# Mutations in a nanobody designed against the sulfur carrier protein ThiS

The target was ThiS from Gemmatimonadota, a small protein of a family that carries sulfur for thiamine biosynthesis. The binder was a nanobody (VHH) of 115 residues.

Target sequence: MSGDKAQDPGTGVEERGDGTGDGDGNEVLLRVNGQDRRIPAGTTVAGLLASLELVPGMVVVERNREIVDRSRYVEVELEPGDVLELVHFVGGG

Starting nanobody sequence: EVQLVESGGGLVQAGESLRLSCAASGSIAGAALAGWYRQPPGKQREGVAAILGNGEIIYAESVKGRFAISKANAKNTVYLQMNSLRPEDTAVYYCKVFIRGQDYWGQGTQVTVSS

The predicted pose of the binder on its target:
Amino acid sequence: MSGDKAQDPGTGVEERGDGTGDGDGNEVLLRVNGQDRRIPAGTTVAGLLASLELVPGMVVVERNREIVDRSRYVEVELEPGDVLELVHFVGGG
Amino acid sequence: EVQLVESGGGLVQAGESLRLSCAASGSIAGAALAGWYRQPPGKQREGVAAILGNGEIIYAESVKGRFAISKANAKNTVYLQMNSLRPEDTAVYYCKVFIRGQDYWGQGTQVTVSS
Repeated sequence: MSGDKAQDPGTGVEERGDGTGDGDGNEVLLRVNGQDRRIPAGTTVAGLLASLELVPGMVVVERNREIVDRSRYVEVELEPGDVLELVHFVGGG
Repeated sequence: EVQLVESGGGLVQAGESLRLSCAASGSIAGAALAGWYRQPPGKQREGVAAILGNGEIIYAESVKGRFAISKANAKNTVYLQMNSLRPEDTAVYYCKVFIRGQDYWGQGTQVTVSS
């Protein structure tokens, strides 16, 4: 029972209501267009785009220097350390 | 650093064609995107057509079937063939290359389509 691991990391976490800390042990850190971003583990490319309110057909995703085919956005899971470049291509007209 | 120079713009009548060229000062073979954008009068710049690093080509809906993008890596040049031009295609057209995390833009070439 020496779970007091010095300031038990979990001891200071539970006040904020729901969602607090739930993502900490379950998040991955990405670099998206040069900025750090944390997302839940298991998030796909499609999930990332939805969280950024981006339309998948209007964004080109380069992941770790490889283009992700748009048909695979729903299946490619993002991993810790992924470097993403989201290149906006807005079809207007 | 890559510099881009567009050419081929001009004044044409509706229904005519133009071909734009974008000459790059260095290799564009590794670009994640090489493409064309345009800025119509009084509006924000918008994407027109692009070739992705995996060879996929995308077009704005308003130009599909009328415009064709191509790239000649050996010449470091991106082309836009514009057929069946309409007055609403009037804009300054910009070449863009995204390579190694950086955008490079040309200074633009004017295309004016009169009815």

The site lay mostly in the C-terminal half of the target. It comprised the strand residues V60, E62, E85, L86, V87 and H88, and the loop residues N33, G34, I67, F89, V90, G91 and G92. Numbering runs sequentially along each chain and follows no antibody scheme.

All structures and effects on binding were computed, not measured, and reflect a model's judgment of each predicted interface. Each step applied mutations to the baseline, the best design up to that point. The first baseline was the starting nanobody, which the model could not place on the target with confidence.

## Step 1: I58->V and F98->V

Binder I58 in CDR2 and F98 in CDR3 both became valine. With the baseline's position uncertain, neither had known target contacts. Predicted binding was reduced, and the variant also lacked a reliable placement. Both mutations removed hydrophobic surface, which may have mattered, but their effects could not be separated. Neither was kept.

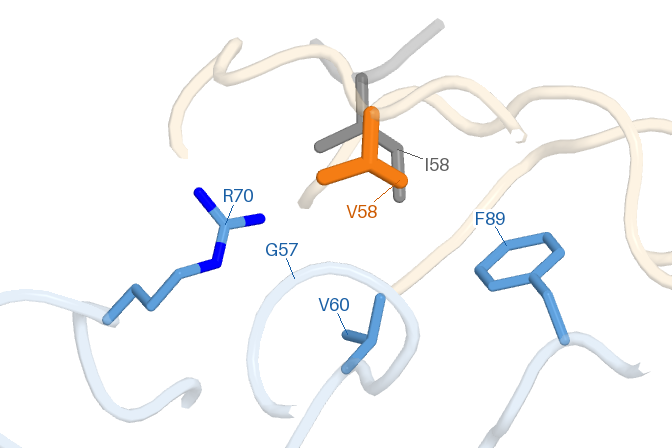
Close-up of I58->V near target G57, V60, R70 and F89, with the old side chain in gray, the new one in orange and target residues in blue. These views use one predicted model apiece and draw its polar contacts as dashes; the description keeps to bonds found in a majority of the models.

## Step 2: A50->M and F98->L

This step lengthened binder A50 in CDR2 to methionine and replaced the ring of F98 with leucine. No target partner could be assigned to either original residue. The pair left predicted binding essentially unchanged. The binding mode remained unresolved, so contacts offered no explanation, and the baseline stood.

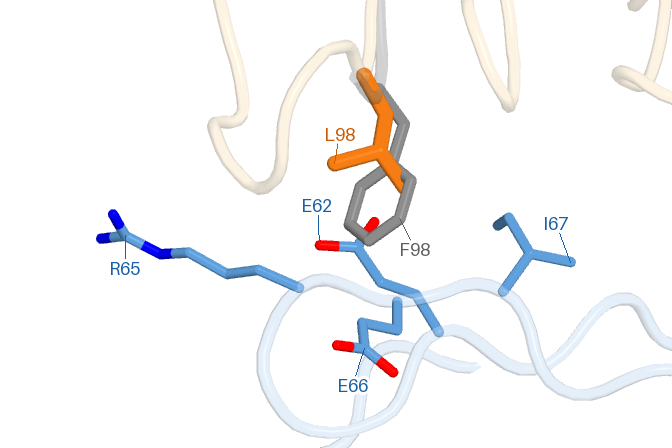
Close-up of F98->L near target E62, R65, E66 and I67, with the old binder laid onto the new pose.

## Step 3: R100->W

Binder R100, a CDR3 residue with no established contacts, traded its positive charge for a large aromatic ring. Predicted binding stayed about the same. The extra hydrophobic surface did not settle the nanobody on the target, and the mutation was dropped.

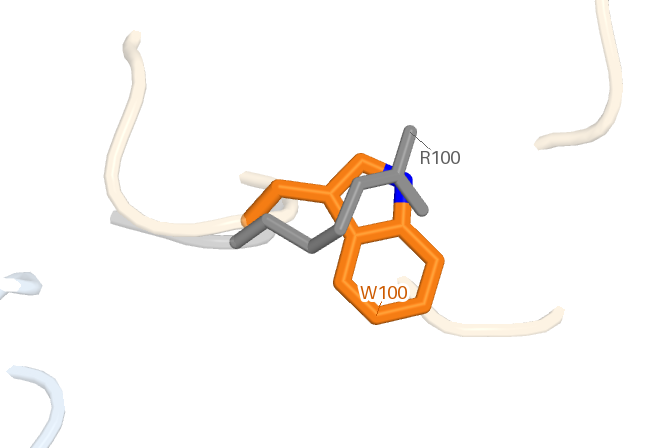
Close-up of R100->W, with the old binder laid onto the new pose and no target residue near enough to be drawn.

## Step 4: L33->Y and K96->F

Aromatic residues replaced binder L33 in CDR1 and K96 in CDR3, whose partners were likewise undefined. Together they were predicted to diminish binding. The variant had no dependable pose either, so the loss could not be traced to the added bulk or the missing charge. Both were discarded.

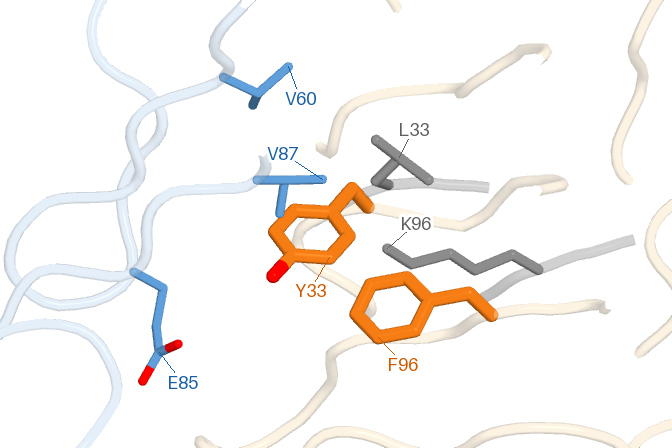
Close-up of L33->Y and K96->F near target V60, E85 and V87.

## Step 5: L33->P

Binder L33, still without assigned contacts, was changed alone to proline. Predicted binding was reduced, and the complex stayed uncertain. Proline restricts the backbone and tyrosine is bulky and partly polar, so this result and the previous one were compatible with a preference for leucine's flexible aliphatic chain. L33 was retained.

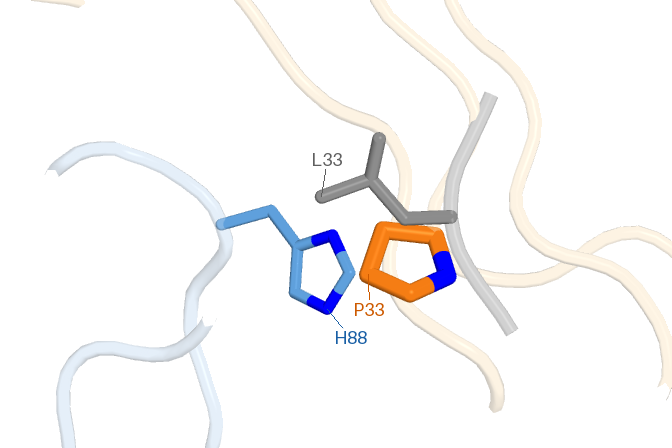
Close-up of L33->P near target H88, with the old binder laid onto the new pose.

## Step 6: G53->R and F98->N

Binder G53 in CDR2 gained a long, charged side chain, while F98 became small and polar. Neither had a defined place against the target. The combination was predicted to diminish binding and produced no trustworthy pose. Lost loop flexibility or lost hydrophobic surface could have been responsible, and the starting sequence remained the baseline.

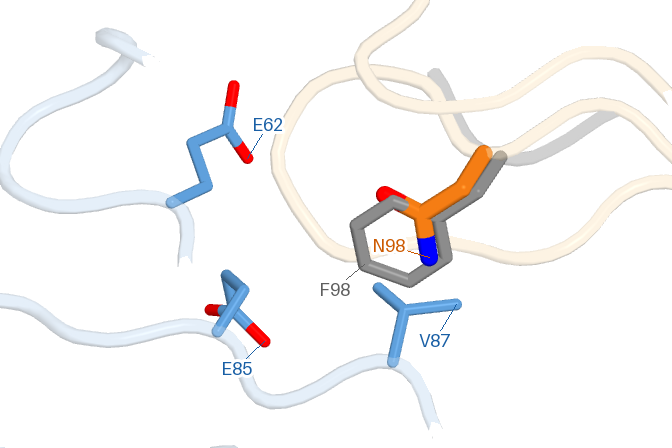
Close-up of F98->N near target E62, E85 and V87.

## Step 7: A32->T

Binder A32 in CDR1, which had no identifiable partner, became threonine. Predicted binding was greatly improved, and the nanobody now adopted a confident pose. T32 hydrogen-bonded to target E62 and packed against it. Threonine offers a carboxylate a hydroxyl donor on a short, branched side chain, and this probably helped to fix CDR1 on the target strand. The variant became the baseline.

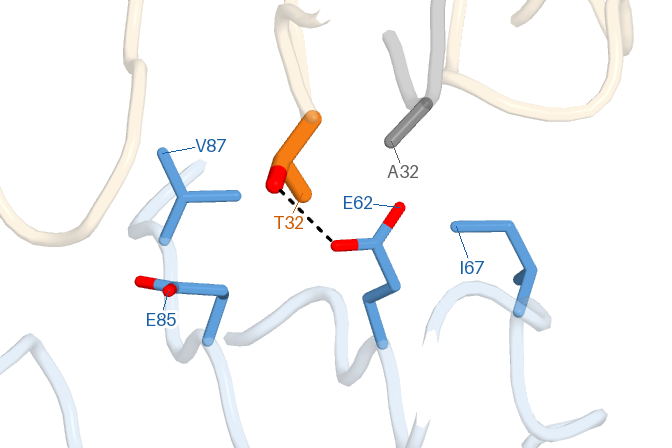
Close-up of A32->T near target E62, I67, E85 and V87.

## Step 8: R100->H

In the new baseline, binder R100 only grazed target E85. Replacing it with histidine reduced predicted binding. H100 made no persistent contact with the target. Histidine is mostly neutral, so a weaker attraction to the acidic E85 was a plausible cause, and one that the earlier tryptophan could not have revealed in a design with no settled pose. Arginine stayed.

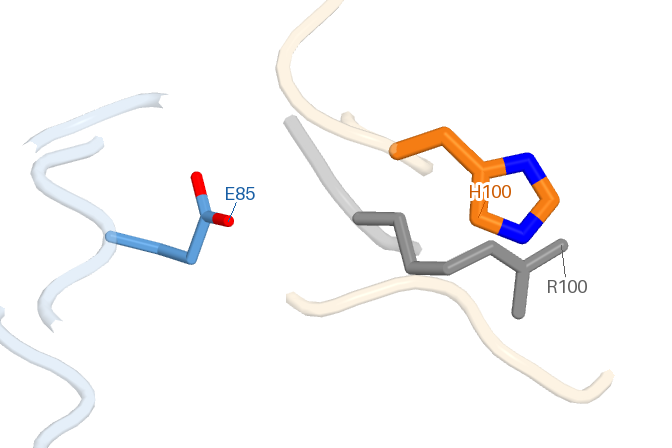
Close-up of R100->H near target E85.

## Step 9: F98->N

Binder F98, which lay against target E85 and V87, was mutated to asparagine, this time alone. The mutation was predicted to diminish binding. N98 still packed against V87 but no longer against E85. The small amide probably covered less of the strand than the ring had, in keeping with the losses seen when valine or asparagine occupied this position in paired mutations. F98 was retained.

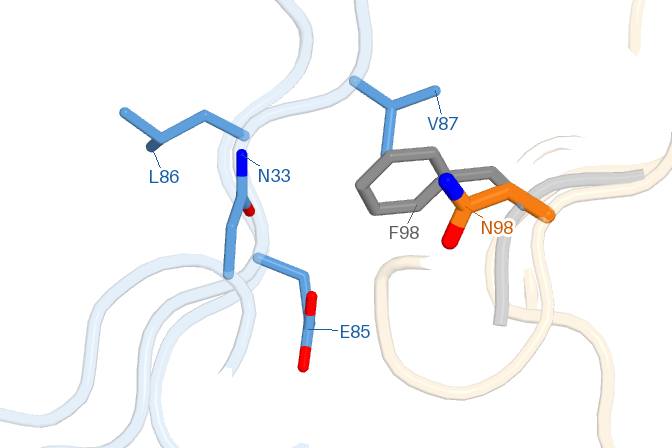
Close-up of F98->N near target N33, E85, L86 and V87.

## Step 10: R100->K and G101->S

Two adjacent CDR3 residues changed together. Binder R100 had brushed target E85, and G101 had hydrogen-bonded to E85 through its backbone. The pair was predicted to boost binding greatly.

K100 had no lasting target contact, although it preserved the positive charge. S101 hydrogen-bonded to target E85 and to the backbone of G34, and it packed against target N33. A small hydroxyl side chain linking the strand to the neighboring loop was an attractive explanation, but neither mutation was tested alone, so the gain belonged to the pair. Both entered the baseline.

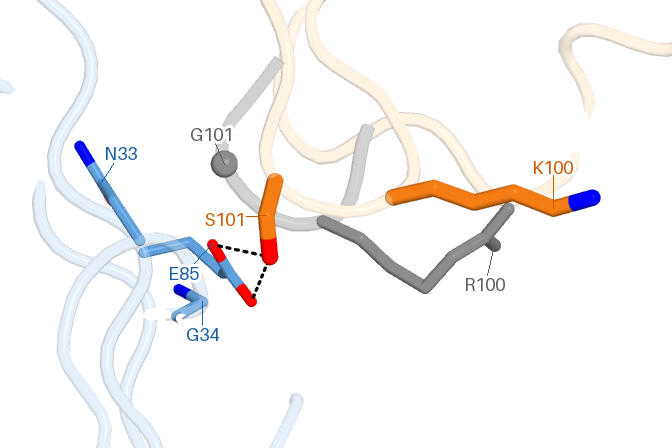
Close-up of G101->S and R100->K near target N33, G34 and E85.

## Step 11: T32->R and L52->T

Binder T32 hydrogen-bonded to target E62 and packed against E62 and V87, while L52 in CDR2 rested on target V60 and I67. With arginine and threonine in their respective places, predicted binding was sharply reduced, and the model could no longer position the nanobody reliably.

Arginine can pair with glutamate but may have been too long for the space threonine filled. Threonine at 52 also offered less nonpolar surface to the aliphatic target patch. Either mutation could have caused the loss, and neither was adopted.

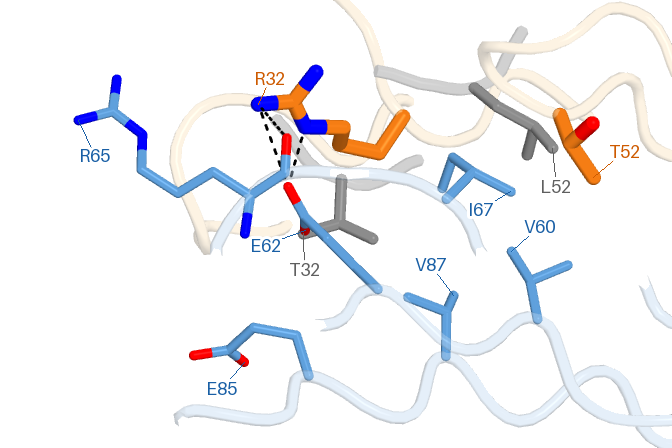
Close-up of T32->R and L52->T near target V60, E62, R65, I67, E85 and V87.

## Step 12: A29->L

Binder A29 in CDR1 had no consistent contact with the target and was enlarged to leucine. Predicted binding was about unchanged. L29 did not engage the target either, which suggested that the position lay outside the interface. The baseline kept alanine.

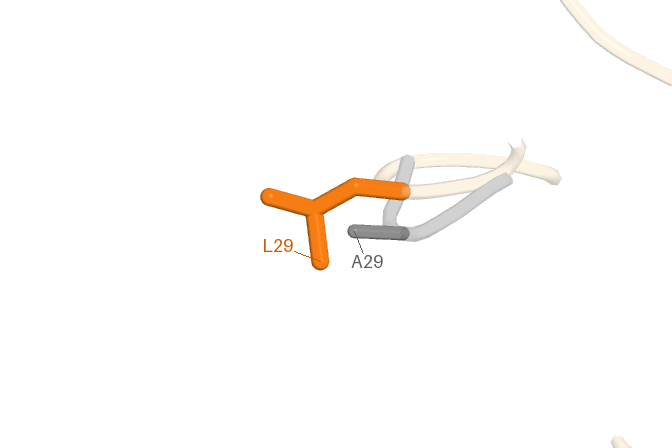
Close-up of A29->L, with no target residue close enough to be drawn.

## Step 13: F98->N and S101->R

These mutations replaced binder F98, which covered target E85 and V87, and S101, which contacted target N33, G34 and E85. A large reduction in predicted binding followed, and the pose became uncertain. F98->N had already been unfavorable alone. Arginine may have added to the loss by crowding a position that had accommodated glycine and serine, though its own effect was not isolated. The baseline was left as it was.

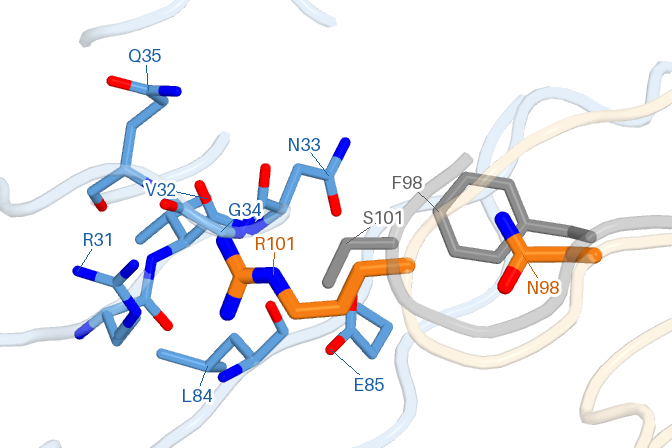
Close-up of S101->R and F98->N near target N33, G34, Q35 and E85, with the variant laid onto the earlier design's pose.

## Step 14: Y59->N and F98->Y

Binder Y59 in CDR2, in marginal contact with target G91 and G92, became asparagine. F98, packed against target E85 and V87, gained a hydroxyl as tyrosine. Predicted binding was little changed.

N59 had no stable target contact. Y98 preserved the packing and added hydrogen bonds to target N33 and E85, so the position appeared to tolerate a different aromatic ring. The new bonds may have only repaid the cost of removing water from polar groups, or the two mutations may have offset each other. Neither was carried forward.

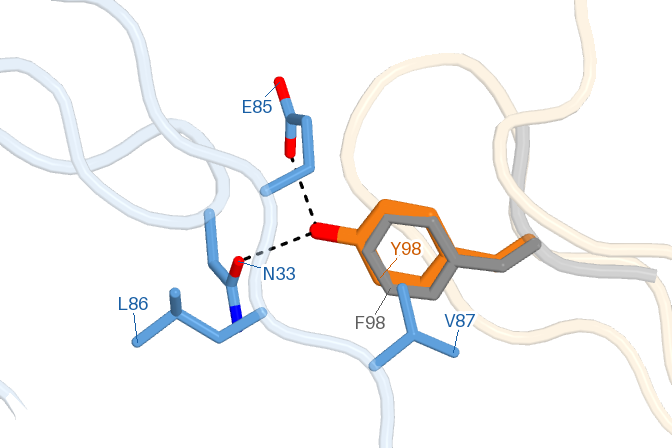
Close-up of F98->Y near target N33, E85, L86 and V87.

## Step 15: K96->T

Binder K96, which hydrogen-bonded to the backbone of target H88, was shortened to threonine. This single mutation was predicted to diminish binding severely, and no credible pose remained. Threonine probably could not reach the backbone as lysine's long, amine-tipped chain did. Phenylalanine, tried here in step 4, would also have lacked that donor. K96 was retained.

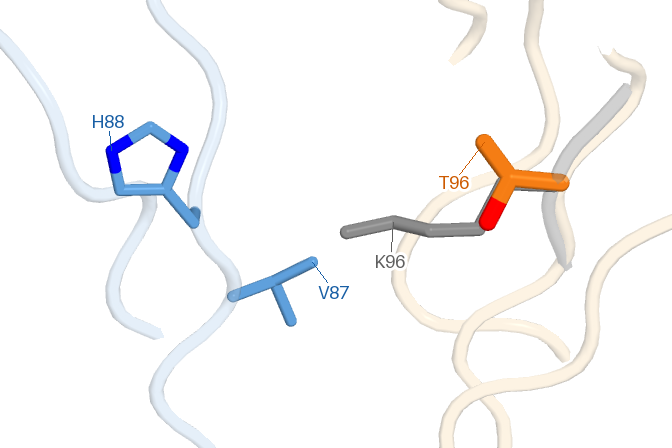
Close-up of K96->T near target V87 and H88, with the variant laid onto the earlier design's pose.

## Step 16: Y59->G

Binder Y59, lightly touching target G91 and G92, lost its side chain entirely. Predicted binding was improved. G59 made only faint contact with target F89 and G91, so the contacts did not explain the gain. Glycine may have given the target's C-terminal tail more room or freed the binder backbone in a way that asparagine, tested only alongside F98->Y, did not. The mutation was kept.

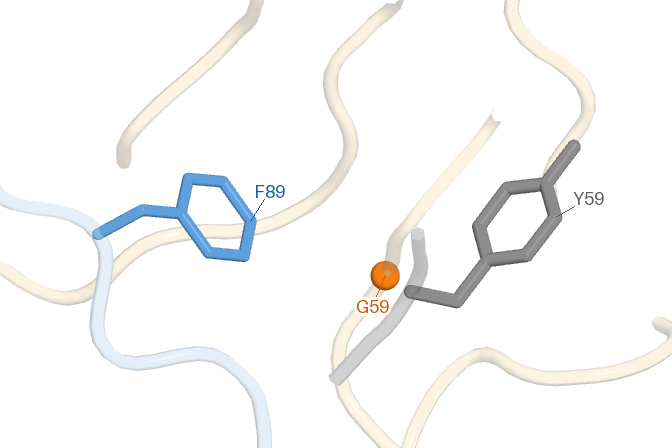
Close-up of Y59->G near target F89.

## The final design

The best design carried A32->T, Y59->G, R100->K and G101->S. Its predicted binding was greatly improved over the start, and its interface was modelled with confidence.

Final nanobody sequence: EVQLVESGGGLVQAGESLRLSCAASGSIAGATLAGWYRQPPGKQREGVAAILGNGEIIGAESVKGRFAISKANAKNTVYLQMNSLRPEDTAVYYCKVFIKSQDYWGQGTQVTVSS

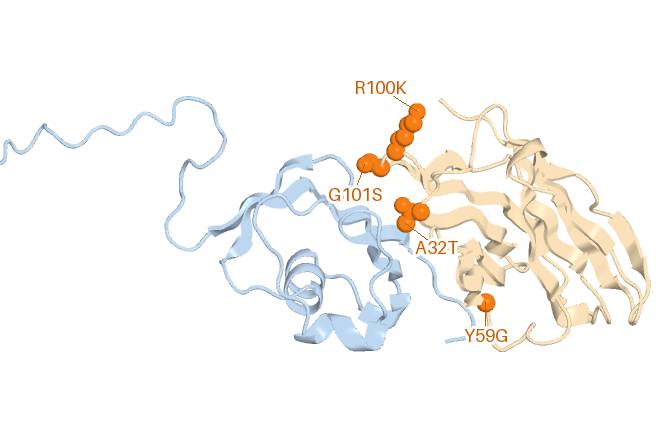
The whole final complex, with the target in pale blue, the binder in pale orange and the side chains that differ from the start as orange spheres.

## What the predictions favored on this target

At the target's acidic residues, the predictions favored short hydroxyl side chains. Binder T32 bonded to target E62 and gave the clearest single gain. Binder S101, introduced together with K100, linked target E85 to the N33 and G34 loop. Beside it, an aromatic residue at binder 98 covered target E85 and V87, and a positive charge seemed preferable at binder 100.

The target's C-terminal stretch was held through its backbone. Binder K96 and the framework residue Y37 hydrogen-bonded to the main chain of target H88, and framework G47 paired backbone to backbone with target V90. Binder A60 packed against target G91, and glycine was favored over tyrosine at neighboring binder position 59.

Nonpolar target surface was met mainly by hydrophobic side chains. Binder L33, Y37, A50 and I58 surrounded target F89, with L33 also reaching V87. Binder L52 covered target V60 and I67, and N54 also lay against I67. Most of these roles rested on the modelled structure rather than on isolated mutations.

The predictions argued against threonine at binder 96, asparagine at 98, histidine at 100 and proline at 33. Arginine at 32 or 101 was also suspect despite the nearby glutamates, although each was tested only with a second mutation. Overall, they favored compact hydrogen-bond donors at the target's glutamates, a long lysine reaching its backbone, and hydrophobic cover over V87 and F89.